Researcher: The target is a GAF domain-containing protein from Variovorax.

Target sequence: MNLTTDAAAAPYQDLGEVLRQRGVQEALRCLNAEVPHRYTAVFVLDGDLLRNLYMVDKLGEARPEQLAVVPLGSSFCQFVLRDGLLCTEDSREERLLDGSPYQGMVIAYHGVPLTHGDGRLAGTLCHFDLVRQSLSEAQFERLQQAGRLLSDPVLRAAAQGEGG

Starting minibinder: MSKMEEIARKLEEFKPKKPETFYELLKALFEGDKEKAREAMKELYSEGLIFDIFQLVYLLIKEGEKEKAEEIKRIFNEVNQ

Predicted complex (target, then binder):
Amino acid sequence: MNLTTDAAAAPYQDLGEVLRQRGVQEALRCLNAEVPHRYTAVFVLDGDLLRNLYMVDKLGEARPEQLAVVPLGSSFCQFVLRDGLLCTEDSREERLLDGSPYQGMVIAYHGVPLTHGDGRLAGTLCHFDLVRQSLSEAQFERLQQAGRLLSDPVLRAAAQGEGG
Amino acid sequence: MSKMEEIARKLEEFKPKKPETFYELLKALFEGDKEKAREAMKELYSEGLIFDIFQLVYLLIKEGEKEKAEEIKRIFNEVNQ
């Protein structure tokens, strides 16, 4: 166990404990607080659509209705699901995203998959921003860990028609 | 009905906040008036209507107006700086 991975590490809260005591939304707020990105979000697959079940906006604004359901094929999430991750500090520099509608608007994006218990892909967990942002290796590993912890409770909420 | 007016009508189906400013942005794009487009974009951005702007970009692409969608992205990036 490493006690710290850098000198400025924010307290890494026990996300499992936060999740158990306060739920998914609060776990996402804790995760978002550790990174400079404005947004942290959870999307769940529903056919060829993605449903946004949880979102943190660091500025505290309400989630716009337009984000509730987005087409998979126009989203950056499709590449997370295809390749197991998508990490870019600036989407304008990412050739993988050439031709995507939101390249150059969603600028920073760091995403990992959510999975069903049997390992099937179920959605994404991501940090993103409208300006350039970096994510350290430790912070990305933290995001991967969060994806593993959040998959079951997120998918239960999705199956019950909840979210939000 | 002009192409611009058709797109404006489809945009209104998404019920954007500040629909008049979105209309001015769309009109400026079709007229090639970069100064007015930039002014409308600044207002929309300052009001936090970023995802409504994303919706307009998506709609322009779906309606075959790829060049105008790219113009919105350039203006968005200028304002977002």
């Amino acid at each position: 166990m490493n006690l710290t991975t850098d000198a400025a590490a924010a307290p890494y809260q026990d996300l499992g404990e936060v999740l158990r005591q306060r739920g998914v939304q609060e776990a996402l707020r804790c995760l978002n607080a550790e990174v400079p990105h404005r947004y942290t979000a959870v999307f769940v697959l529903d056919g060829d659509l993605l449903r946004n079940l949880y979102m943190v906006d660091k500025l505290g604004e309400a989630r716009p209705e337009q984000l509730a359901v987005v087409p998979l094929g126009s989203s950056f999430c499709q590449f997370v699901l295809r390749d197991g991750l998508l990490c870019t500090e600036d989407s304008r520099e990412e050739r993988l995203l050439d031709g995507s509608p939101y390249q150059g608007m969603v600028i920073a994006y760091h995403g990992v998959p959510l999975t069903h218990g049997d390992g099937r892909l179920a959605g994404t967990l991501c940090h993103f921003d409208l300006v350039r942002q970096s994510l350290s290796e430790a912070q990305f590993e933290r995001l991967q860990q969060a994806g593993r912890l959040l998959s079951d409770p997120v998918l239960r909420a999705a199956a019950q028609g909840e979210g939000g | 009905m002009s192409k611009m007016e058709e797109i404006a009508r489809k945009l209104e189906e998404f019920k954007p906040k500040k629909p008049e400013t979105f209309y001015e942005l769309l009109k400026a794009l079709f007229e090639g008036d970069k100064e007015k487009a930039r002014e409308a974009m600044k207002e929309l951005y300052s009001e936090g209507l970023i995802f409504d702007i994303f919706q307009l970009v998506y709609l322009l692409i779906k309606e075959g107006e790829k060049e105008k969608a790219e113009e919105i992205k350039r203006i968005f990036n200028e304002v977002n700086q």

Modeller: All structures and binding effects here are computed, not measured.

Researcher: Evaluate the binder substitutions Ile50→Leu, Gln55→Asn, Tyr58→Phe and Phe76→Gly: better, worse or equivalent?

Modeller: Predicted worse, with no reliable pose. In the parent, Ile50 meets target Leu130, Gln55 grazes target Gln66, Tyr58 lies against target Ser74 and Tyr102, and Phe76 covers target Met105. Glycine could loosen its helix, but no substitution is isolated.

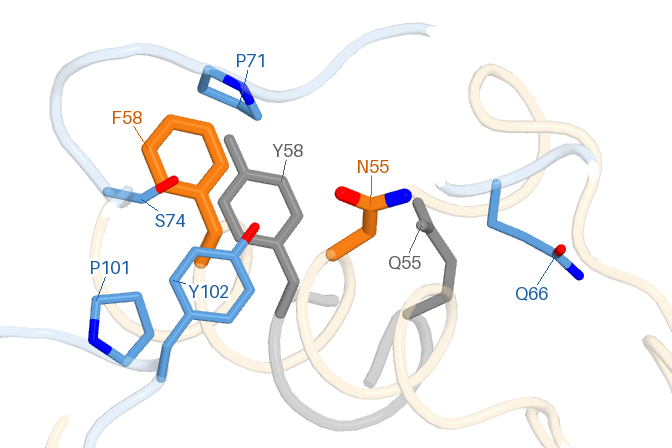
Tyr58→Phe and Gln55→Asn near target Gln66, Ser74 and Tyr102, with old side chains gray, new ones orange and target residues blue. In every panel, a dashed line is a polar contact in that particular model; the discussion ignores those that don't recur across predictions.

Researcher: How do Phe51→Thr, Val57→Phe and Lys73→Ser change binding?

Modeller: They are predicted to erode it, leaving the placement uncertain. Binder Phe51 nestles among target Tyr39, Met55, Pro64, Leu67 and Phe128, a space threonine probably underfills. Binder Val57 and Lys73 touch target Met105, and the lysine hydrogen-bonds to the backbone of target Pro101 and Gln103, likely beyond serine's reach.

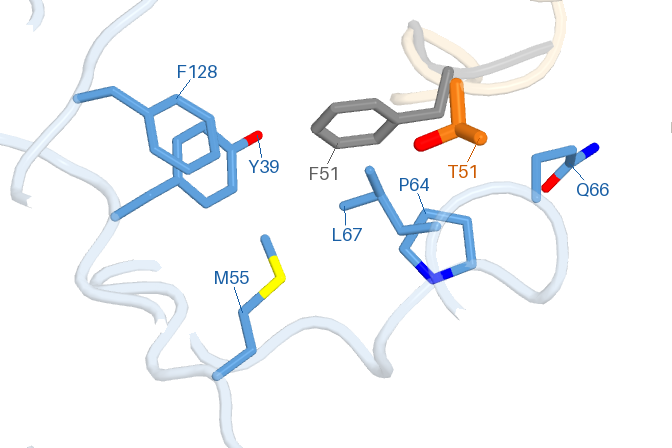
Phe51→Thr, overlaid on the parent's pose, near target Tyr39, Met55, Leu67 and Phe128.

Researcher: Is Phe14→Ile with Tyr58→Gln and Ile61→Phe worth synthesizing for tighter binding?

Modeller: Likely yes: predicted binding improves, and this becomes the parent. Binder Gln58 keeps target Tyr102 and trades Ser74 for Pro71. Binder Phe61 spreads across target Ser100 as well as Pro101, and Phe54 gains target Leu130. Position 14 makes no lasting contact either way. Broader packing may explain the gain.

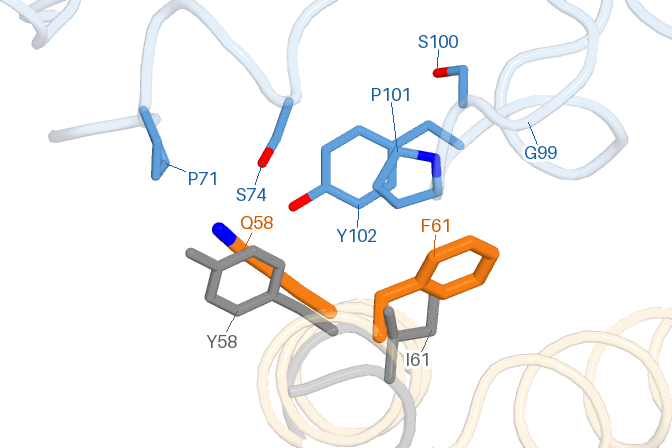
Tyr58→Gln and Ile61→Phe near target Pro71, Ser100, Pro101 and Tyr102.

Researcher: Summarise the consequence of Asp52→Ile and Lys73→Leu.

Modeller: Greatly reduced predicted binding, without a dependable pose. Binder Asp52 hydrogen-bonds to target Gln66, and Lys73 to the backbone of target Ser100, Pro101 and Gln103. Neither hydrocarbon replacement can make those bonds.

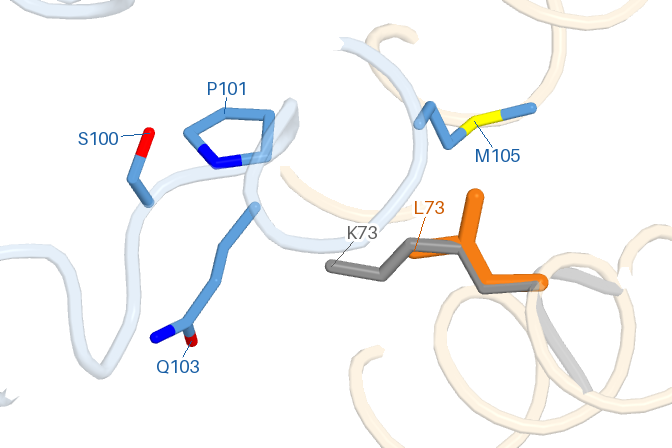
Lys73→Leu, overlaid on the parent's pose, near target Ser100, Pro101 and Gln103.

Researcher: Do Phe61→Leu and Phe76→Ala leave binding intact?

Modeller: Yes, essentially untouched in the prediction, so the parent stays. Binder Leu61 retains only target Pro101, and Ala76 just brushes target Gly104 and Met105. The pose shifts, perhaps compensating: binder Lys73 gives up target Pro101 and Gln103 and bonds to the Asp98 backbone. Neither ring seems indispensable.

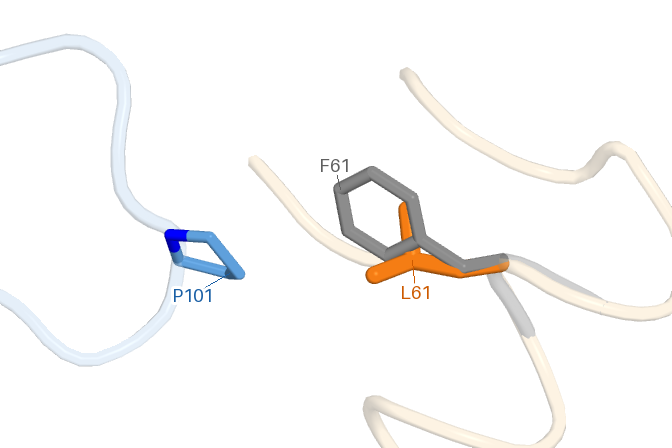
Phe61→Leu beside target Pro101, with the parent overlaid on the new pose.

Researcher: With Gln55→Ser, Lys66→Val, Lys73→Met and Asn80→Asp, would binding suffer?

Modeller: Yes, severely, and the model cannot place the binder securely. Binder Gln55 touches target Gln66, Asn80 skims target Leu130, and Lys66 has no regular partner. Methionine at 73 keeps a long chain but lacks the amine that bonds to the target backbone, a plausible contributor.

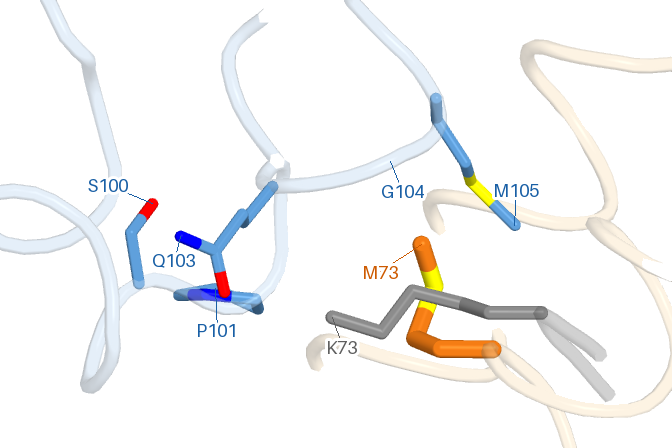
Lys73→Met near target Ser100, Pro101, Gln103 and Met105.

Researcher: Evaluate Phe54→Tyr with Lys73→Ala.

Modeller: A much worse binder by prediction, with no settled pose. Binder Phe54 sits among target Tyr102, Met105, Val106 and Leu130, where a hydroxyl may be costly to bury. Alanine also removes Lys73's hydrogen bonds, so either could be responsible.

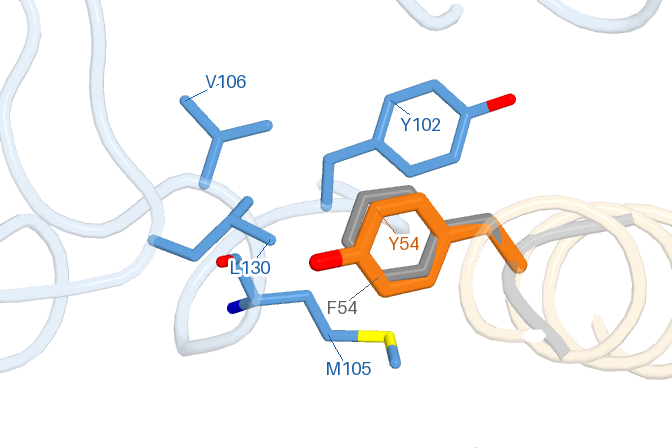
Phe54→Tyr, overlaid on the parent's pose, near target Tyr102, Met105, Val106 and Leu130.

Researcher: What do Phe51→Ala, Phe54→Tyr and Asn77→Gln do to binding?

Modeller: They sharply erode it in the model, and no convincing complex emerges. Alanine removes the ring lying against target Tyr39, Pro64 and Leu67, while tyrosine again brings polarity to an oily patch. Lengthening binder Asn77 might disturb its bond to the target's Gly104 backbone.

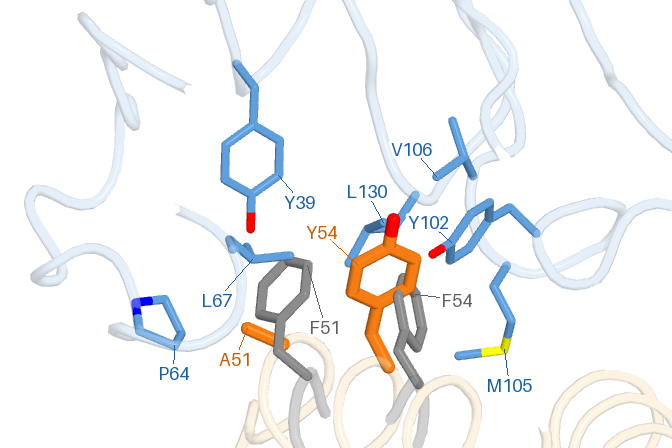
Phe54→Tyr and Phe51→Ala near target Tyr39, Leu67, Met105 and Val106.

Researcher: Is Phe51→Arg, Phe54→Leu, Phe61→Arg and Phe76→Leu a combination worth making?

Modeller: No, it probably binds far worse, and its pose is unresolved. The binder loses rings facing target Tyr39, Val106, Pro101 and Met105, respectively. Since positions 61 and 76 tolerated smaller residues earlier, the new charges or lost packing at 51 and 54 are likelier causes.

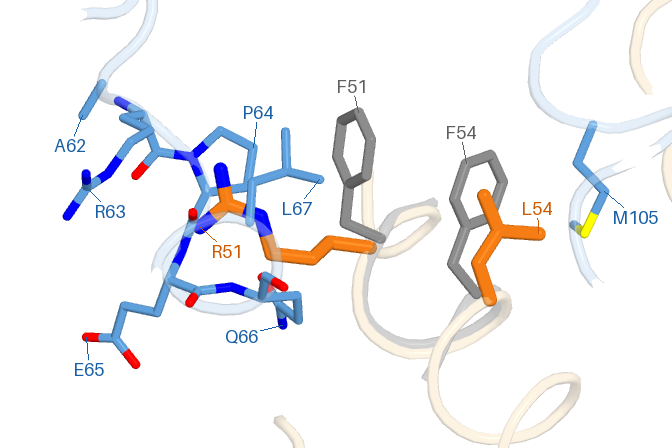
Phe51→Arg and Phe54→Leu, overlaid on the parent's pose, near target Pro64, Leu67 and Met105.

Researcher: Summarise the effect of Ile53→His, Phe54→Met, Gln58→Ser and Phe61→Trp.

Modeller: Strongly reduced predicted binding, with no trustworthy placement. Binder Ile53 only grazes target Met105. Flexible methionine may replace Phe54's flat ring poorly, serine may fall short of target Pro71 and Tyr102, and tryptophan could crowd target Pro101.

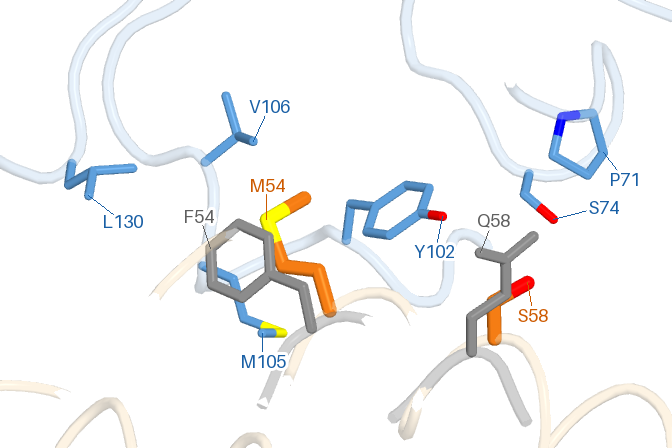
Phe54→Met and Gln58→Ser near target Pro71, Tyr102, Met105 and Val106.

Researcher: Does binding survive Phe51→Asn, Gln55→His and Phe61→Met?

Modeller: No, it is predicted to be badly impaired, with the pose in doubt. Small, polar asparagine seems ill suited to Phe51's hydrophobic neighbours. The binder's contacts from 55 to target Gln66 and from 61 to target Pro101 may also be affected.

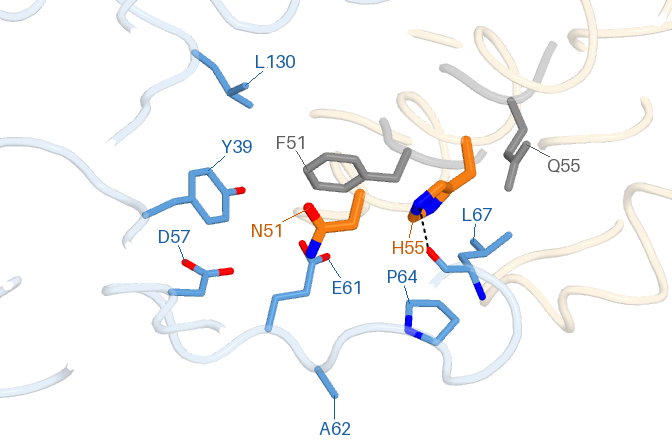
Phe51→Asn and Gln55→His near target Tyr39, Pro64 and Leu67.

Researcher: Would binding suffer with Lys66→Arg, Phe76→Leu and Asn80→Thr?

Modeller: No, it should hold steady in the model, and the parent stays. Binder Leu76 still covers target Met105, so an aliphatic residue apparently suffices. Binder Arg66 brushes target Gly99, Thr80 loses a faint contact with target Leu130, and Asn77 switches its hydrogen bond from target Gly104 to Arg92.

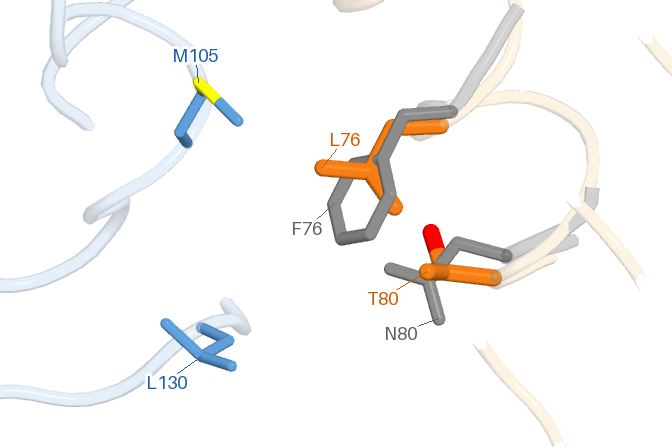
Phe76→Leu and Asn80→Thr near target Met105 and Leu130.

Researcher: Evaluate Glu12→Ala with Gln55→Tyr.

Modeller: Predicted much better, making it the new parent. Binder position 55 moves from target Gln66 to Leu67, a hydrophobic partner suited to a ring. Binder Ile14 now also meets Leu67, and its backbone bonds to Gln66 as Asp52's bond disappears. Binder Phe51 exchanges target Pro64 and Leu67 for Arg63. Position 12 stays out of contact, so tyrosine is the likelier cause, though it is not isolated.

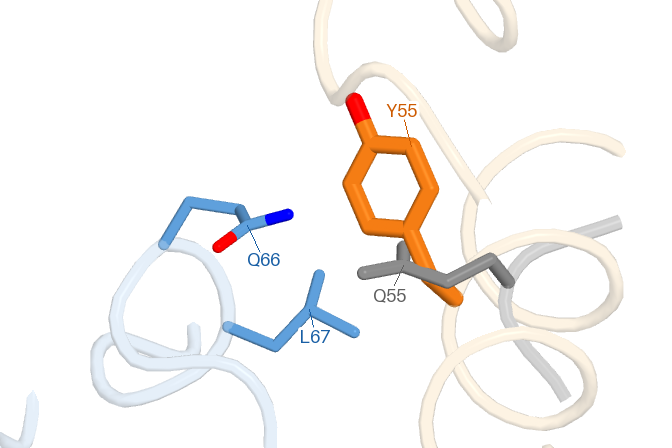
Gln55→Tyr beside target Gln66 and Leu67.

Researcher: How do Phe51→His, Ile53→Val, Phe54→Tyr and Val57→Ser change binding?

Modeller: They are predicted to erode it heavily, leaving no credible pose. Binder positions 51 and 54 stay aromatic but become more polar, against target Tyr39 and Phe128, and Met105 and Val106, respectively. Rings alone may therefore be insufficient, although shrinking binder 53 and 57 beside target Met105 could also matter.

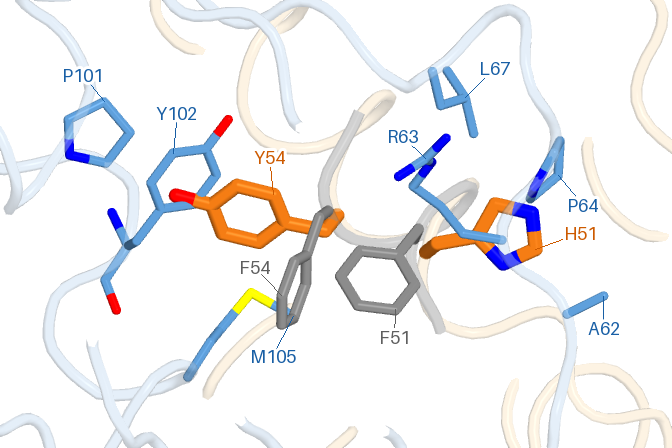
Phe54→Tyr and Phe51→His, overlaid on the parent's pose, near target Arg63, Leu67 and Met105.

Researcher: Is Lys15→Asp, Lys27→Glu, Ala69→Leu and Ile72→Leu a variant worth synthesizing?

Modeller: Likely yes: predicted binding improves, and it becomes the parent. Binder Leu69 and Leu72 reach target Pro101 and Met105, which their predecessors did not steadily touch. Binder Val57 gains target Pro101 and Tyr102, while Phe54 loses target Leu130. Position 15 still skims target Gln66, and 27 remains uninvolved. Fuller hydrophobic coverage of the target loop plausibly helps.

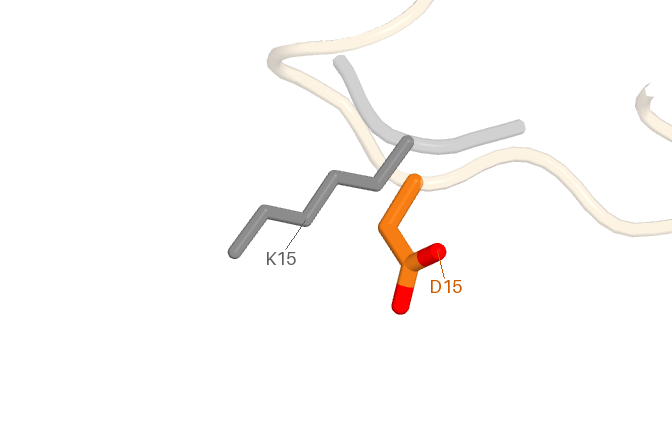
Lys15→Asp, with no target residue close enough to draw.

Researcher: Summarise the consequence of Val57→Ala, Arg74→Lys and Asn77→Arg.

Modeller: Essentially unaltered predicted binding, so they are not kept. Binder Ala57 holds target Met105 but loses Pro101 and Tyr102, and position 74 has no steady partner. Binder Arg77 preserves the bond to target Gly104 and leans on target Arg92, bringing like charges together. Gains and losses may cancel.

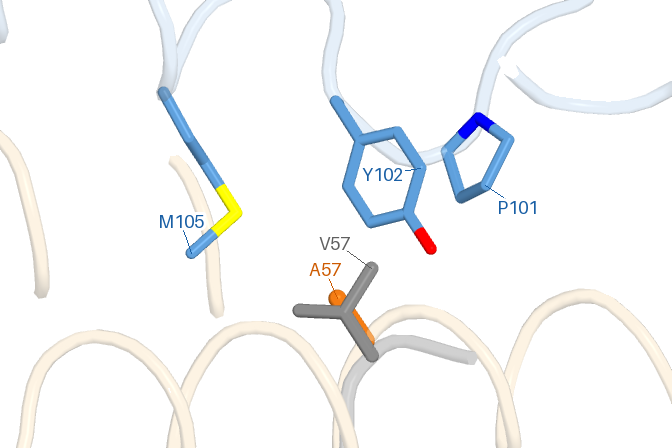
Val57→Ala near target Pro101, Tyr102 and Met105.

Researcher: Which design is best overall?

Modeller: The one carrying the substitutions of rounds 3, 13 and 15, predicted to bind far better than the start, in a confident pose: MSKMEEIARKLAEIDPKKPETFYELLEALFEGDKEKAREAMKELYSEGLIFDIFYLVQLLFKEGEKEKLEELKRIFNEVNQ

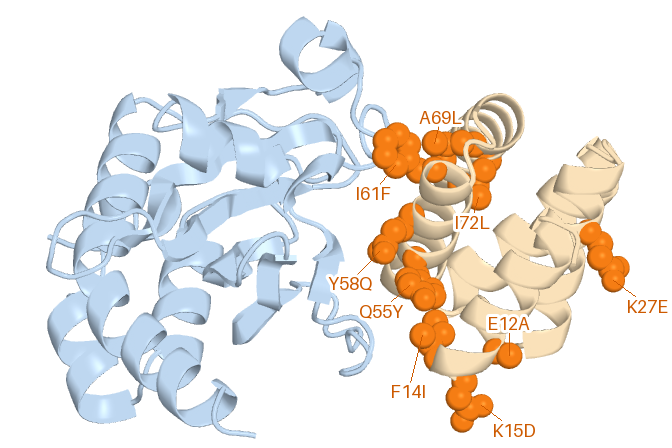
The final complex, with the target pale blue, the binder pale orange and side chains changed from the start as orange spheres.

Researcher: What does this target want from a binder?

Modeller: The predictions favor phenylalanine at binder 51, against target Tyr39, Met55 and Phe128, and at 54, against target Tyr102, Met105 and Val106. They favor Lys73 for hydrogen bonds to the target loop's backbone. Every variant replacing one of these fared worse, though always alongside other substitutions.

Around that core, they favor Tyr55 and Ile14 on target Leu67, Gln58 by target Pro71, and hydrophobic side chains at binder 57, 61, 69 and 72 over target Pro101 and Met105. Binder 76 accepts smaller residues, and 77 can bond to target Gly104 as asparagine or arginine. Avoid shrinking 51 or 54, adding polarity there, or removing the amine at 73.